# Varying a minibinder against a Streptomyces MarR family regulator

The target is a MarR family winged helix-turn-helix transcriptional regulator from Streptomyces.

Target sequence: MADLPECPSMSADGLLPTELRAWMVLLAATGAVEQQVRAVVKERLDVSHDEFLVLCLLAEVPEGLRMTRIAEHLGRPKTRLTYQIACLQHAGLVTRKSVCGDKRGVEVALTDKARRLLTEVSEPLSETVVQALGRIMGPTQREAMRALLPDVAEPSDAE

Starting binder: HNGAFKSEEDALEAVEEFQDEDPQFGMSEEDIEFQALFFVNRFGSKESAIEMFKEIVDWADEDDAENAEKLIKFLEQ

The two are predicted to dock like this:
């Protein structure tokens, strides 16, 4: 089998630079995975995908996080996060505590119910993610993507 | 005539088509109506949505509390 060119001709005929095309492929891959994950978390947790991301973030920090830190980590406007936290609290999945004298000082943590539910869905979600990524990326590409994972527990290190 | 009387139910059906999304919330009257009905659908009743908005009024900052008050007003009109 003959070797393929190192740089496929896609850069020669494309309207877009190679870097932008790579970004667009990554967006498509993450969108496809998100679509599958969204269905599972709605069915099993009765939450939106964005609410699920809040739960995942809080699972990494058992002591909880300030609202401002959650908003920063997720790149989410505070007003949108406020209503998502309210929904999660109503579902019994998070608790909140106001910091005395500062409404913006709300701290949020997972409940035991949320921890149990996340544990229960971990295997189905892992299978979903692996299958969805497998339709789009080969093993080498998925391994490279895993190497980009940051350490979410940085606040405990800083304190 | 049955069609005209189902305005709220027709709005809830439209909100269901936007299911699984967390829409970007603004402060226009159209955003307030859509947002209020979105949460009525999410919680299954006006009463439950209003209870949640009242909690937000109590704990959220002034901008979010004001928005929640508009949602309550819309649902209680």
């Amino acid at each position: 089998m003959a070797d393929l060119p190192e740089c496929p001709s896609m850069s020669a005929d494309g309207l877009l630079p190679t870097e932008l095309r790579a970004w667009m492929v990554l967006l498509a891959a993450t969108g496809a995975v998100e679509q599958q994950v969204r269905a599972v978390v709605k069915e099993r947790l009765d939450v939106s995908h964005d609410e699920f991301l809040v739960l995942c973030l809080l699972a990494e920090v058992p002591e909880g996080l300030r609202m401002t830190r959650i908003a920063e980590h997720l790149g989410r406007p505070k007003t949108r996060l406020t209503y998502q936290i309210a929904c999660l609290q109503h579902a019994g999945l998070v608790t909140r505590k106001s910091v005395c004298g500062d409404k913006r000082g709300v701290e949020v943590a997972l409940t035991d119910k949320a921890r149990r539910l996340l544990t229960e869905v971990s295997e189905p979600l892992s299978e979903t993610v692996v299958q969805a990524l497998g339709r789009i990326m080969g093993p080498t590409q998925r391994e490279a993507m895993r190497a980009l994972l940051p350490d979410v527990a940085e606040p405990s290190d800083a304190e | 005539h049955n069609g005209a009387f189902k305005s709220e139910e027709d709005a809830l059906e439209a909100v269901e088509e936007f299911q699984d999304e967390d829409p970007q919330f603004g402060m226009s009257e159209e955003d307030i109506e859509f947002q209020a009905l979105f949460f009525v659908n999410r919680f299954g009743s006006k009463e439950s949505a209003i209870e949640m908005f009242k909690e937000i009024v109590d704990w959220a900052d002034e901008d979010d509390a004001e928005n929640a008050e508009k949602l309550i007003k819309f649902l209680e009109q």

All structures and effects on binding described here are computed, not measured, and may be mistaken.

## 1. Binder Ser28 and Phe43

The trial combines p.Ser28Thr + p.Phe43Gln. Ser28 sits in a loop with no lasting target contact, while Phe43, in helix 2, rests against the target's Cys87 and His90. The pair ranks better than the starting design and becomes the parent for further swaps.

Thr28 remains uninvolved, and Gln43 only grazes the old partners. The binder shifts: its Ser48 gains a hydrogen bond to target His90, and its Asp22 loses a backbone hydrogen bond to target Arg80. The repositioning may help, but neither swap can be credited alone.

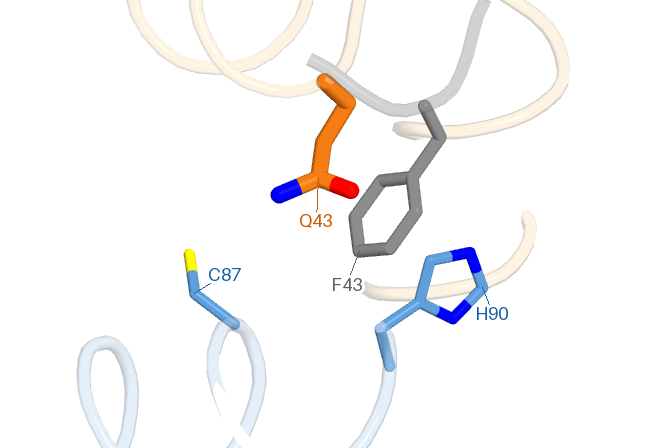
The p.Phe43Gln swap beside target Cys87 and His90, with the old side chain gray, the new one orange and target residues blue. Throughout, dashed lines are the polar contacts of just the one model drawn; only those that persist from model to model count as bonds in the text.

## 2. Binder Asp20 and Met52

In p.Asp20Glu + p.Met52Glu, the loop aspartate lies near the target's like-charged Asp50 and makes a backbone hydrogen bond with its Arg80. Met52, in helix 3, packs against target Ala86, Cys87 and His90. The variant ranks far worse, and the parent stays.

No reliable binding arrangement emerges. Placing a charge on a largely nonpolar patch could be costly, though the loop swap may share the blame.

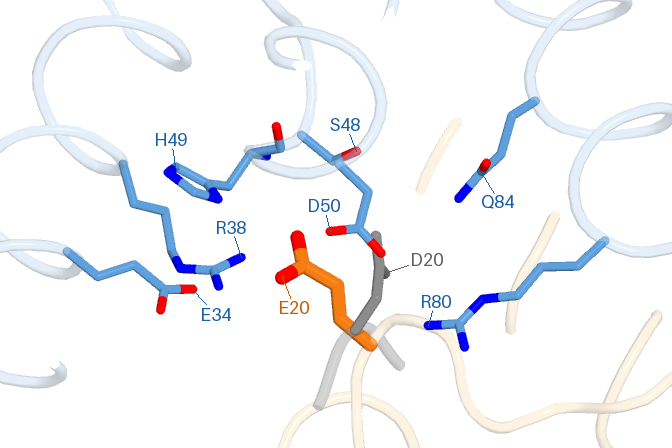
The p.Asp20Glu swap, overlaid on the parent's pose, with target residues including Arg38, Asp50 and Arg80.

## 3. Binder Asp64

Asp64, in helix 4, forms a salt bridge with target Lys78 and both hydrogen-bonds to and packs against target Thr79 and Thr82. Swapping it, p.Asp64His, is predicted to diminish binding sharply and is dropped.

The binder's placement becomes uncertain. Bulkier and usually neutral, histidine probably cannot replace a compact carboxylate that pairs with lysine while accepting hydrogen bonds from threonines.

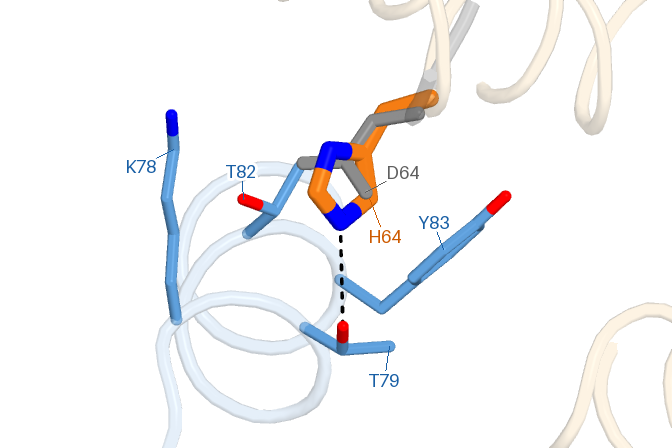
The p.Asp64His swap with target Lys78, Thr79, Thr82 and Tyr83.

## 4. Binder Phe53

The swap p.Phe53Ile replaces a helix 3 ring that lies against target Tyr83. The result ranks far worse than the parent and is discarded.

Ile53 keeps no steady hold on the target. New contacts, from binder Glu55 to target Gln89 and binder Trp59 to target Met67, do not compensate. A shorter, branched side chain probably lacks the reach and flat face needed to meet the tyrosine.

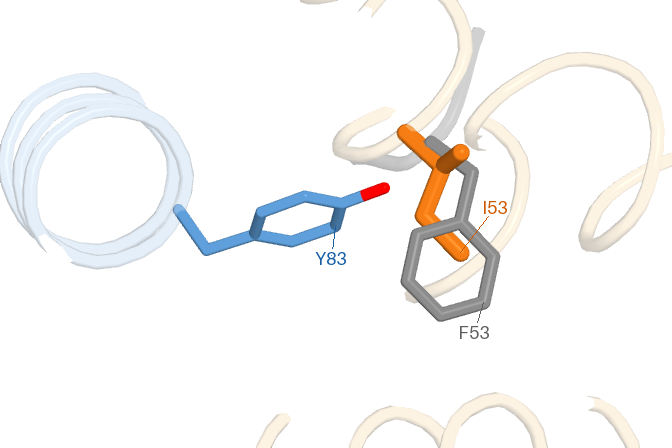
The p.Phe53Ile swap near target Tyr83.

## 5. Binder Glu55

Glu55, in helix 3, hydrogen-bonds to target His90, and p.Glu55Arg reverses its charge. This variant is predicted to bind much worse, so glutamate remains.

Arg55 merely brushes the target's Gln89 and His90. The histidine may need a hydrogen-bond acceptor here, a role that the arginine side chain cannot fill.

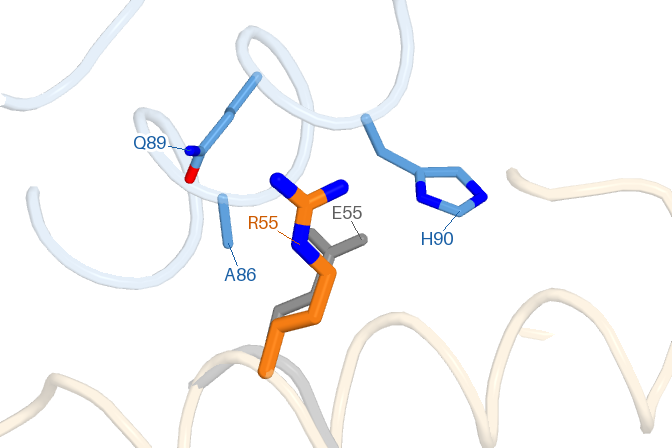
The p.Glu55Arg swap with target Ala86, Gln89 and His90.

## 6. Binder Asp22 and Trp59

This trial joins p.Asp22Phe + p.Trp59Met. The loop residue Asp22 hydrogen-bonds to target Gln84, close to the like charge of target Asp50. Trp59, in helix 3, covers the target's Thr82, Ile85, Ala86 and Arg96. The combination ranks far worse and is rejected.

The complex has no dependable pose. Giving up a polar contact and a broad ring could both matter, and their effects cannot be separated.

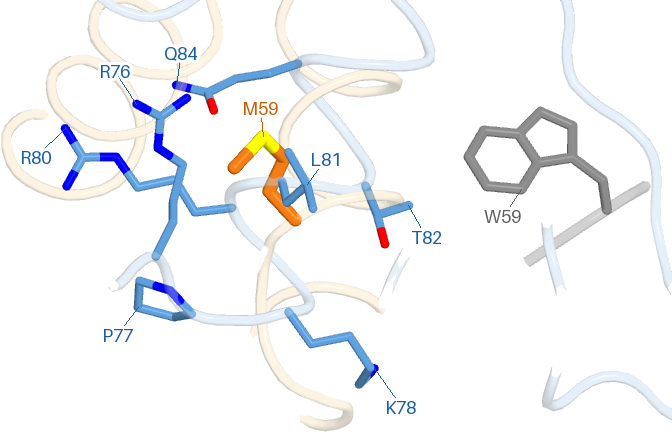
The p.Trp59Met variant, overlaid on the parent's pose, with target residues including Lys78, Arg80, Thr82 and Gln84.

## 7. Binder Trp59

On its own, p.Trp59Leu puts an aliphatic side chain in place of the indole spanning target Thr82, Ile85, Ala86 and Arg96. Predicted binding is greatly diminished, and the parent is kept.

The binder finds no convincing position. Hydrophobicity alone seems insufficient, perhaps because leucine covers much less surface.

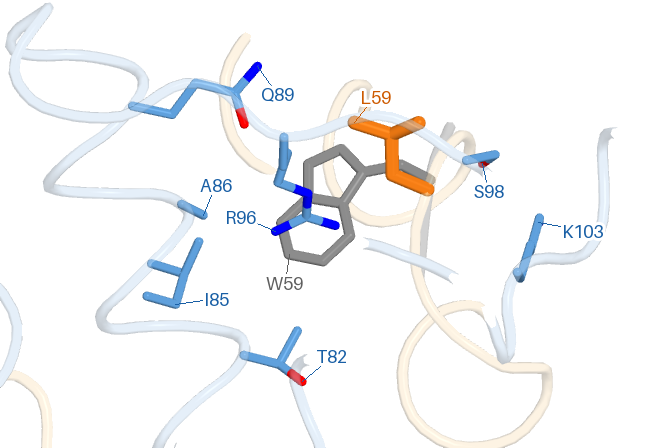
The p.Trp59Leu swap with target residues including Thr82, Ile85, Ala86 and Arg96.

## 8. Binder Trp59

With p.Trp59Gln, a neutral amide replaces the same ring over target Thr82, Ile85, Ala86 and Arg96. It ranks worse and is not carried forward.

Gln59 only skims target Gln89, Arg96, Lys103 and Val106, while binder Asp58 gains a backbone hydrogen bond to that lysine. Lost packing probably accounts for the decline. Glutamine may suffer less than leucine because it tolerates the polar surroundings.

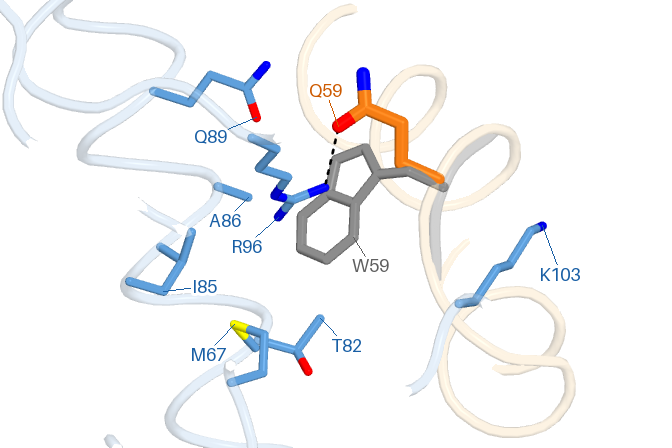
The p.Trp59Gln swap with target residues including Thr82, Gln89, Arg96 and Lys103.

## 9. Binder Ile56 and Asp64

The swaps are p.Ile56Leu + p.Asp64Tyr. Ile56, in helix 3, packs against target Tyr83 and Ala86, and Asp64 engages target Lys78, Thr79 and Thr82. Together they are predicted to bind worse, leaving the parent in place.

Leu56 keeps the same partners. Tyr64 hydrogen-bonds to the backbone of target Thr79 and lies against Thr79, Thr82 and Tyr83, but the salt bridge is gone. Binder Ser48 gains a backbone hydrogen bond to target His90, while binder Phe53, Ala68 and Leu71 all lose target Tyr83. The new ring may displace them, although neither swap is tested alone.

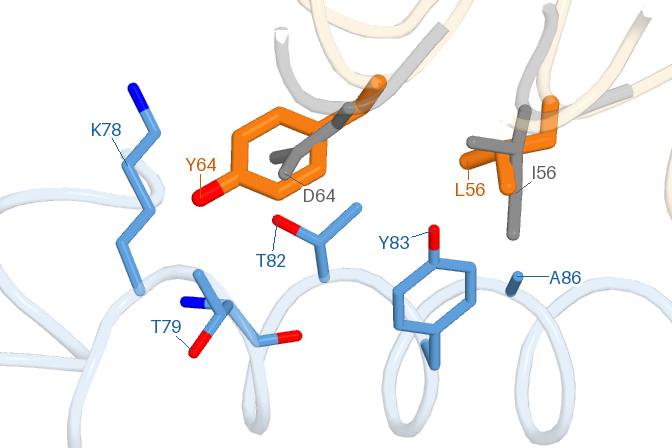
The p.Ile56Leu + p.Asp64Tyr swaps with target Lys78, Thr79, Thr82, Tyr83 and Ala86.

## 10. Binder Phe5

Phe5, in helix 1, has no persistent contact with the target, and p.Phe5Asp makes it acidic. The variant ranks about level with the parent, which is retained.

Asp5 makes no steady contact either, which probably explains why so large a chemical change matters so little.

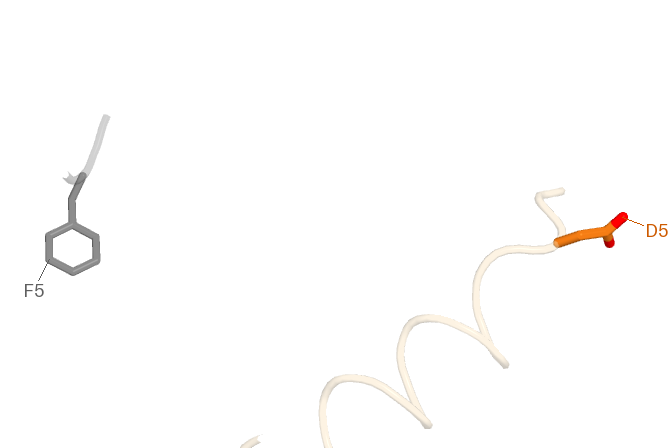
The p.Phe5Asp swap, with the parent overlaid on the new pose and no target residue near enough to draw.

## 11. Binder Phe53 and Glu55

Both swaps in p.Phe53Ala + p.Glu55Asn shorten helix 3 side chains: the ring touching target Tyr83 and the acid bonded to target His90. The design ranks far worse and is set aside.

No trustworthy pose remains. The result fits the earlier losses at each position and suggests that reach matters, without showing which swap costs more.

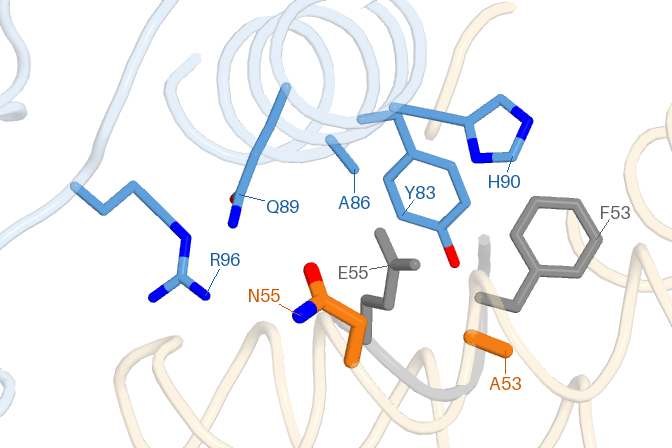
The p.Phe53Ala + p.Glu55Asn swaps with target residues including Tyr83 and His90.

## 12. Binder Phe39

Phe39, in helix 2, leans on the target's Tyr83 and Cys87. Trimming it to a methyl group, p.Phe39Ala, is predicted to diminish binding, so the parent stands.

Ala39 hardly reaches target Tyr83. Binder Met52 gains contact with that tyrosine, but binder Asn67, Ala68 and Leu71 lose theirs. Binder Asp22 gains a hydrogen bond to target Ser48 while nearing the like-charged target Glu51. The ring may therefore help seat the surrounding interface.

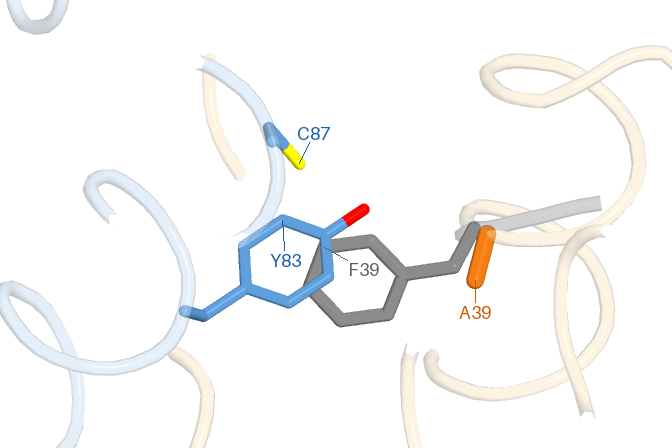
The p.Phe39Ala swap with target Tyr83 and Cys87.

## 13. Binder Ser48

The binder's Ser48, in helix 3, hydrogen-bonds to target His90, and p.Ser48Glu makes it longer and acidic. The swap is predicted to boost binding, and this design becomes the parent.

Glu48 touches the histidine only lightly in this model, so the contacts do not explain the gain. A carboxylate might suit the neighborhood of a histidine, particularly a partly protonated one.

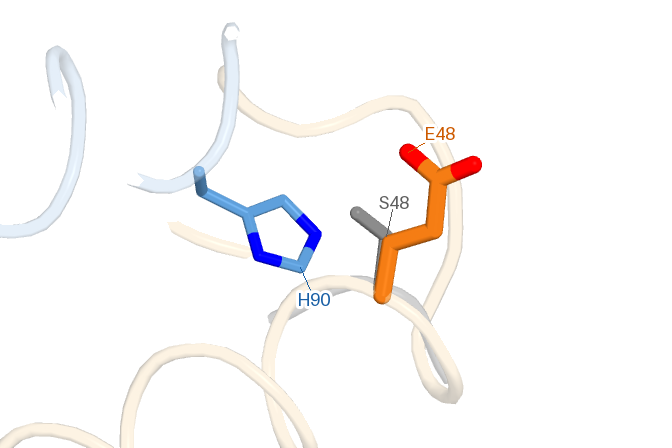
The p.Ser48Glu swap beside target His90.

## 14. Binder Gln19

The swap p.Gln19Leu makes a loop residue nonpolar where it has no steady target partner. It ranks worse and is left out.

Leu19 has no steady partner either, so direct contacts offer no explanation. An effect on the loop's shape is possible.

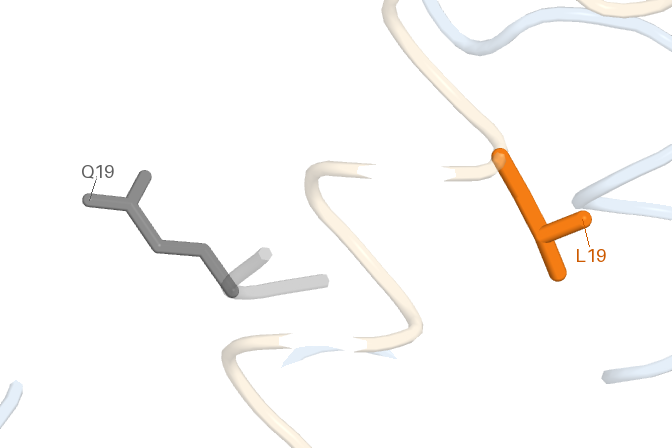
The p.Gln19Leu swap, with the parent overlaid on the new pose and no target residue near enough to draw.

## 15. Binder Arg42

Arg42, in helix 2, forms a salt bridge with target Glu51. Reversing its charge through p.Arg42Glu gives a design predicted to bind far worse, and arginine is kept.

The binder no longer docks convincingly, most likely because an attractive pair has become two acids that repel.

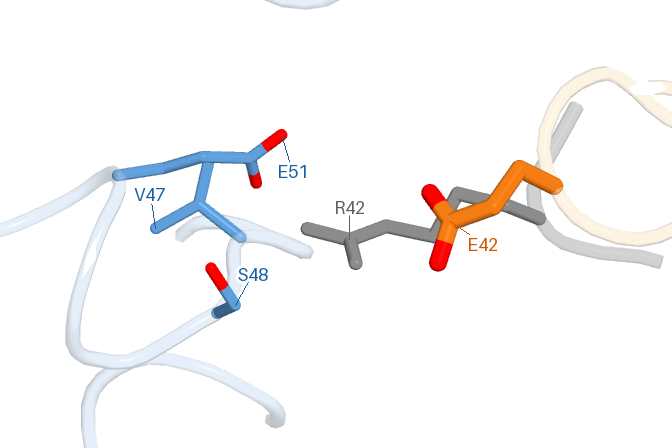
The p.Arg42Glu swap with target Val47, Ser48 and Glu51.

## 16. Binder Trp59

Here p.Trp59Glu substitutes an acid for the indole resting on target Thr82, Ile85, Ala86 and Arg96. The variant ranks far worse, and the parent is unchanged.

No credible pose results. Any attraction to the arginine apparently cannot repay the lost packing and the cost of a charge beside nonpolar side chains.

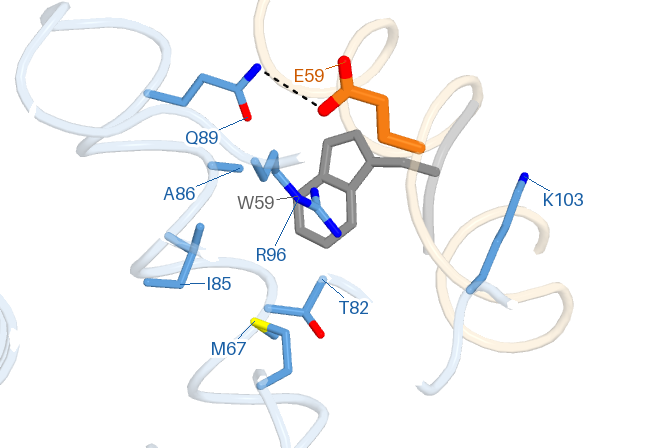
The p.Trp59Glu swap with target residues including Thr82, Ile85, Ala86 and Arg96.

## 17. Binder Phe39

The swap p.Phe39Tyr adds a hydroxyl to the ring lying against target Tyr83 and Cys87. This design is predicted to bind better and takes over as the parent.

Tyr39 keeps the same partners, preserving the packing that alanine gives up. No new hydrogen bond appears, so the contacts leave the advantage over phenylalanine unexplained.

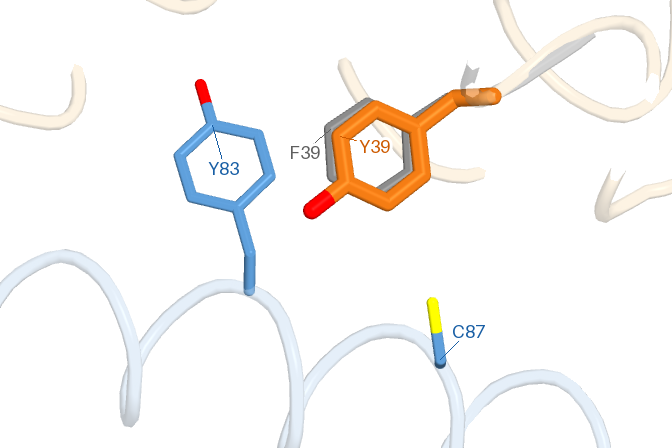
The p.Phe39Tyr swap with target Tyr83 and Cys87.

## 18. Binder Gln19

The loop swap p.Gln19Leu returns on the Tyr39 parent, where Gln19 still lacks a steady target contact. It ranks far worse and is discarded.

Leu19 remains unengaged. Binder Ala68 gains a backbone hydrogen bond to target Tyr83, but binder Met52 and Glu55 both lose target His90. The harm seems indirect, perhaps through altered seating of the binder.

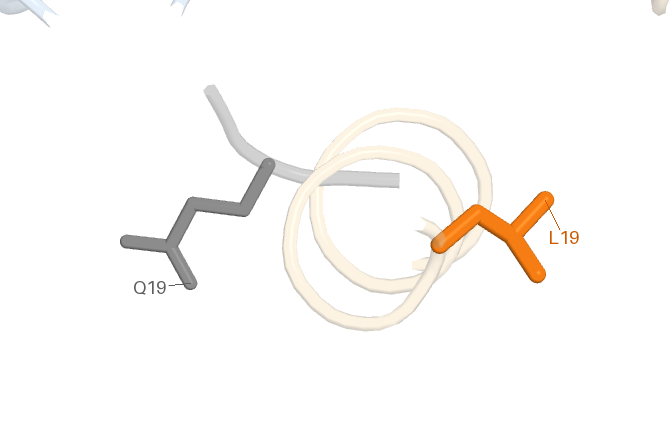
The p.Gln19Leu swap, with the Tyr39 parent overlaid on the new pose and no target residue near enough to draw.

## 19. Binder Phe25

Phe25 reaches from a loop to pack against target Thr79 and Tyr83, and p.Phe25Trp enlarges its ring. The variant ranks worse, so phenylalanine stays.

Trp25 retains the threonine but loses the tyrosine, although binder Ala68 gains a backbone hydrogen bond to the latter. The indole may be too bulky to fit against both.

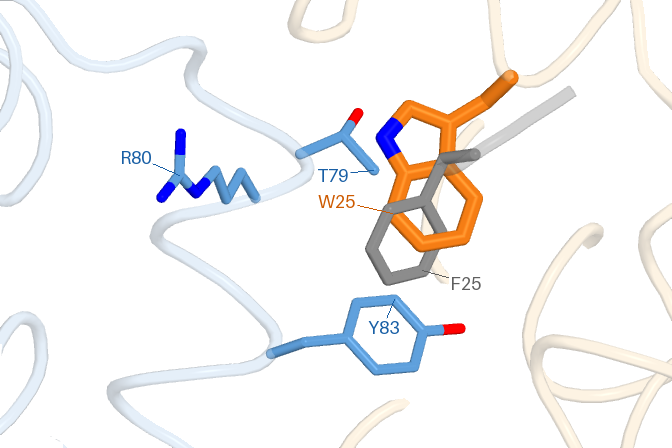
The p.Phe25Trp swap with target Thr79, Arg80 and Tyr83.

## What the target wants from a binder

The best design comes from trial 17 and carries p.Ser28Thr + p.Phe39Tyr + p.Phe43Gln + p.Ser48Glu. It ranks far better than the starting design, and its interface is predicted with confidence.

Final binder: HNGAFKSEEDALEAVEEFQDEDPQFGMTEEDIEFQALFYVNRQGSKEEAIEMFKEIVDWADEDDAENAEKLIKFLEQ

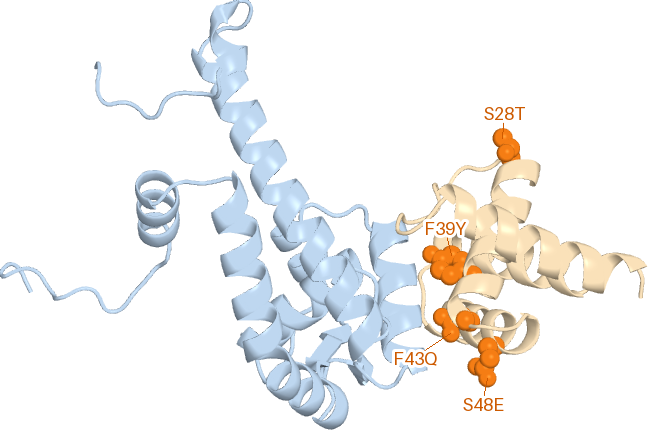
The final complex, with the target pale blue, the binder pale orange and side chains that differ from the start as orange spheres.

The predictions favor close packing along the target helix bearing Tyr83. Binder Phe25, Tyr39, Phe53, Ile56 and Leu71 surround that tyrosine, and binder Asn67 hydrogen-bonds to it. Aromatic rings are preferred at binder positions 39 and 53, and phenylalanine over tryptophan at 25. Binder Met52 covers target Ala86, Cys87 and His90, while binder Trp59 outranks every replacement tried on the patch from target Thr82 to Arg96.

Around this core, the predictions favor complementary polar groups. Binder Arg42 pairs with target Glu51, and binder Asp20 with target Arg38. Binder Asp61 and Asp64 meet target Lys78, with Asp64 also bonding to the neighboring threonines. Binder Glu48 and Glu55 both hydrogen-bond to target His90 in the final model.

On the binder, the predictions argue against shrinking the rings at 39, 53 and 59, reversing the charges at 42 and 55, or trading Asp64 for a ring. They also disfavor leucine at 19, even though that position makes no steady contact with the target.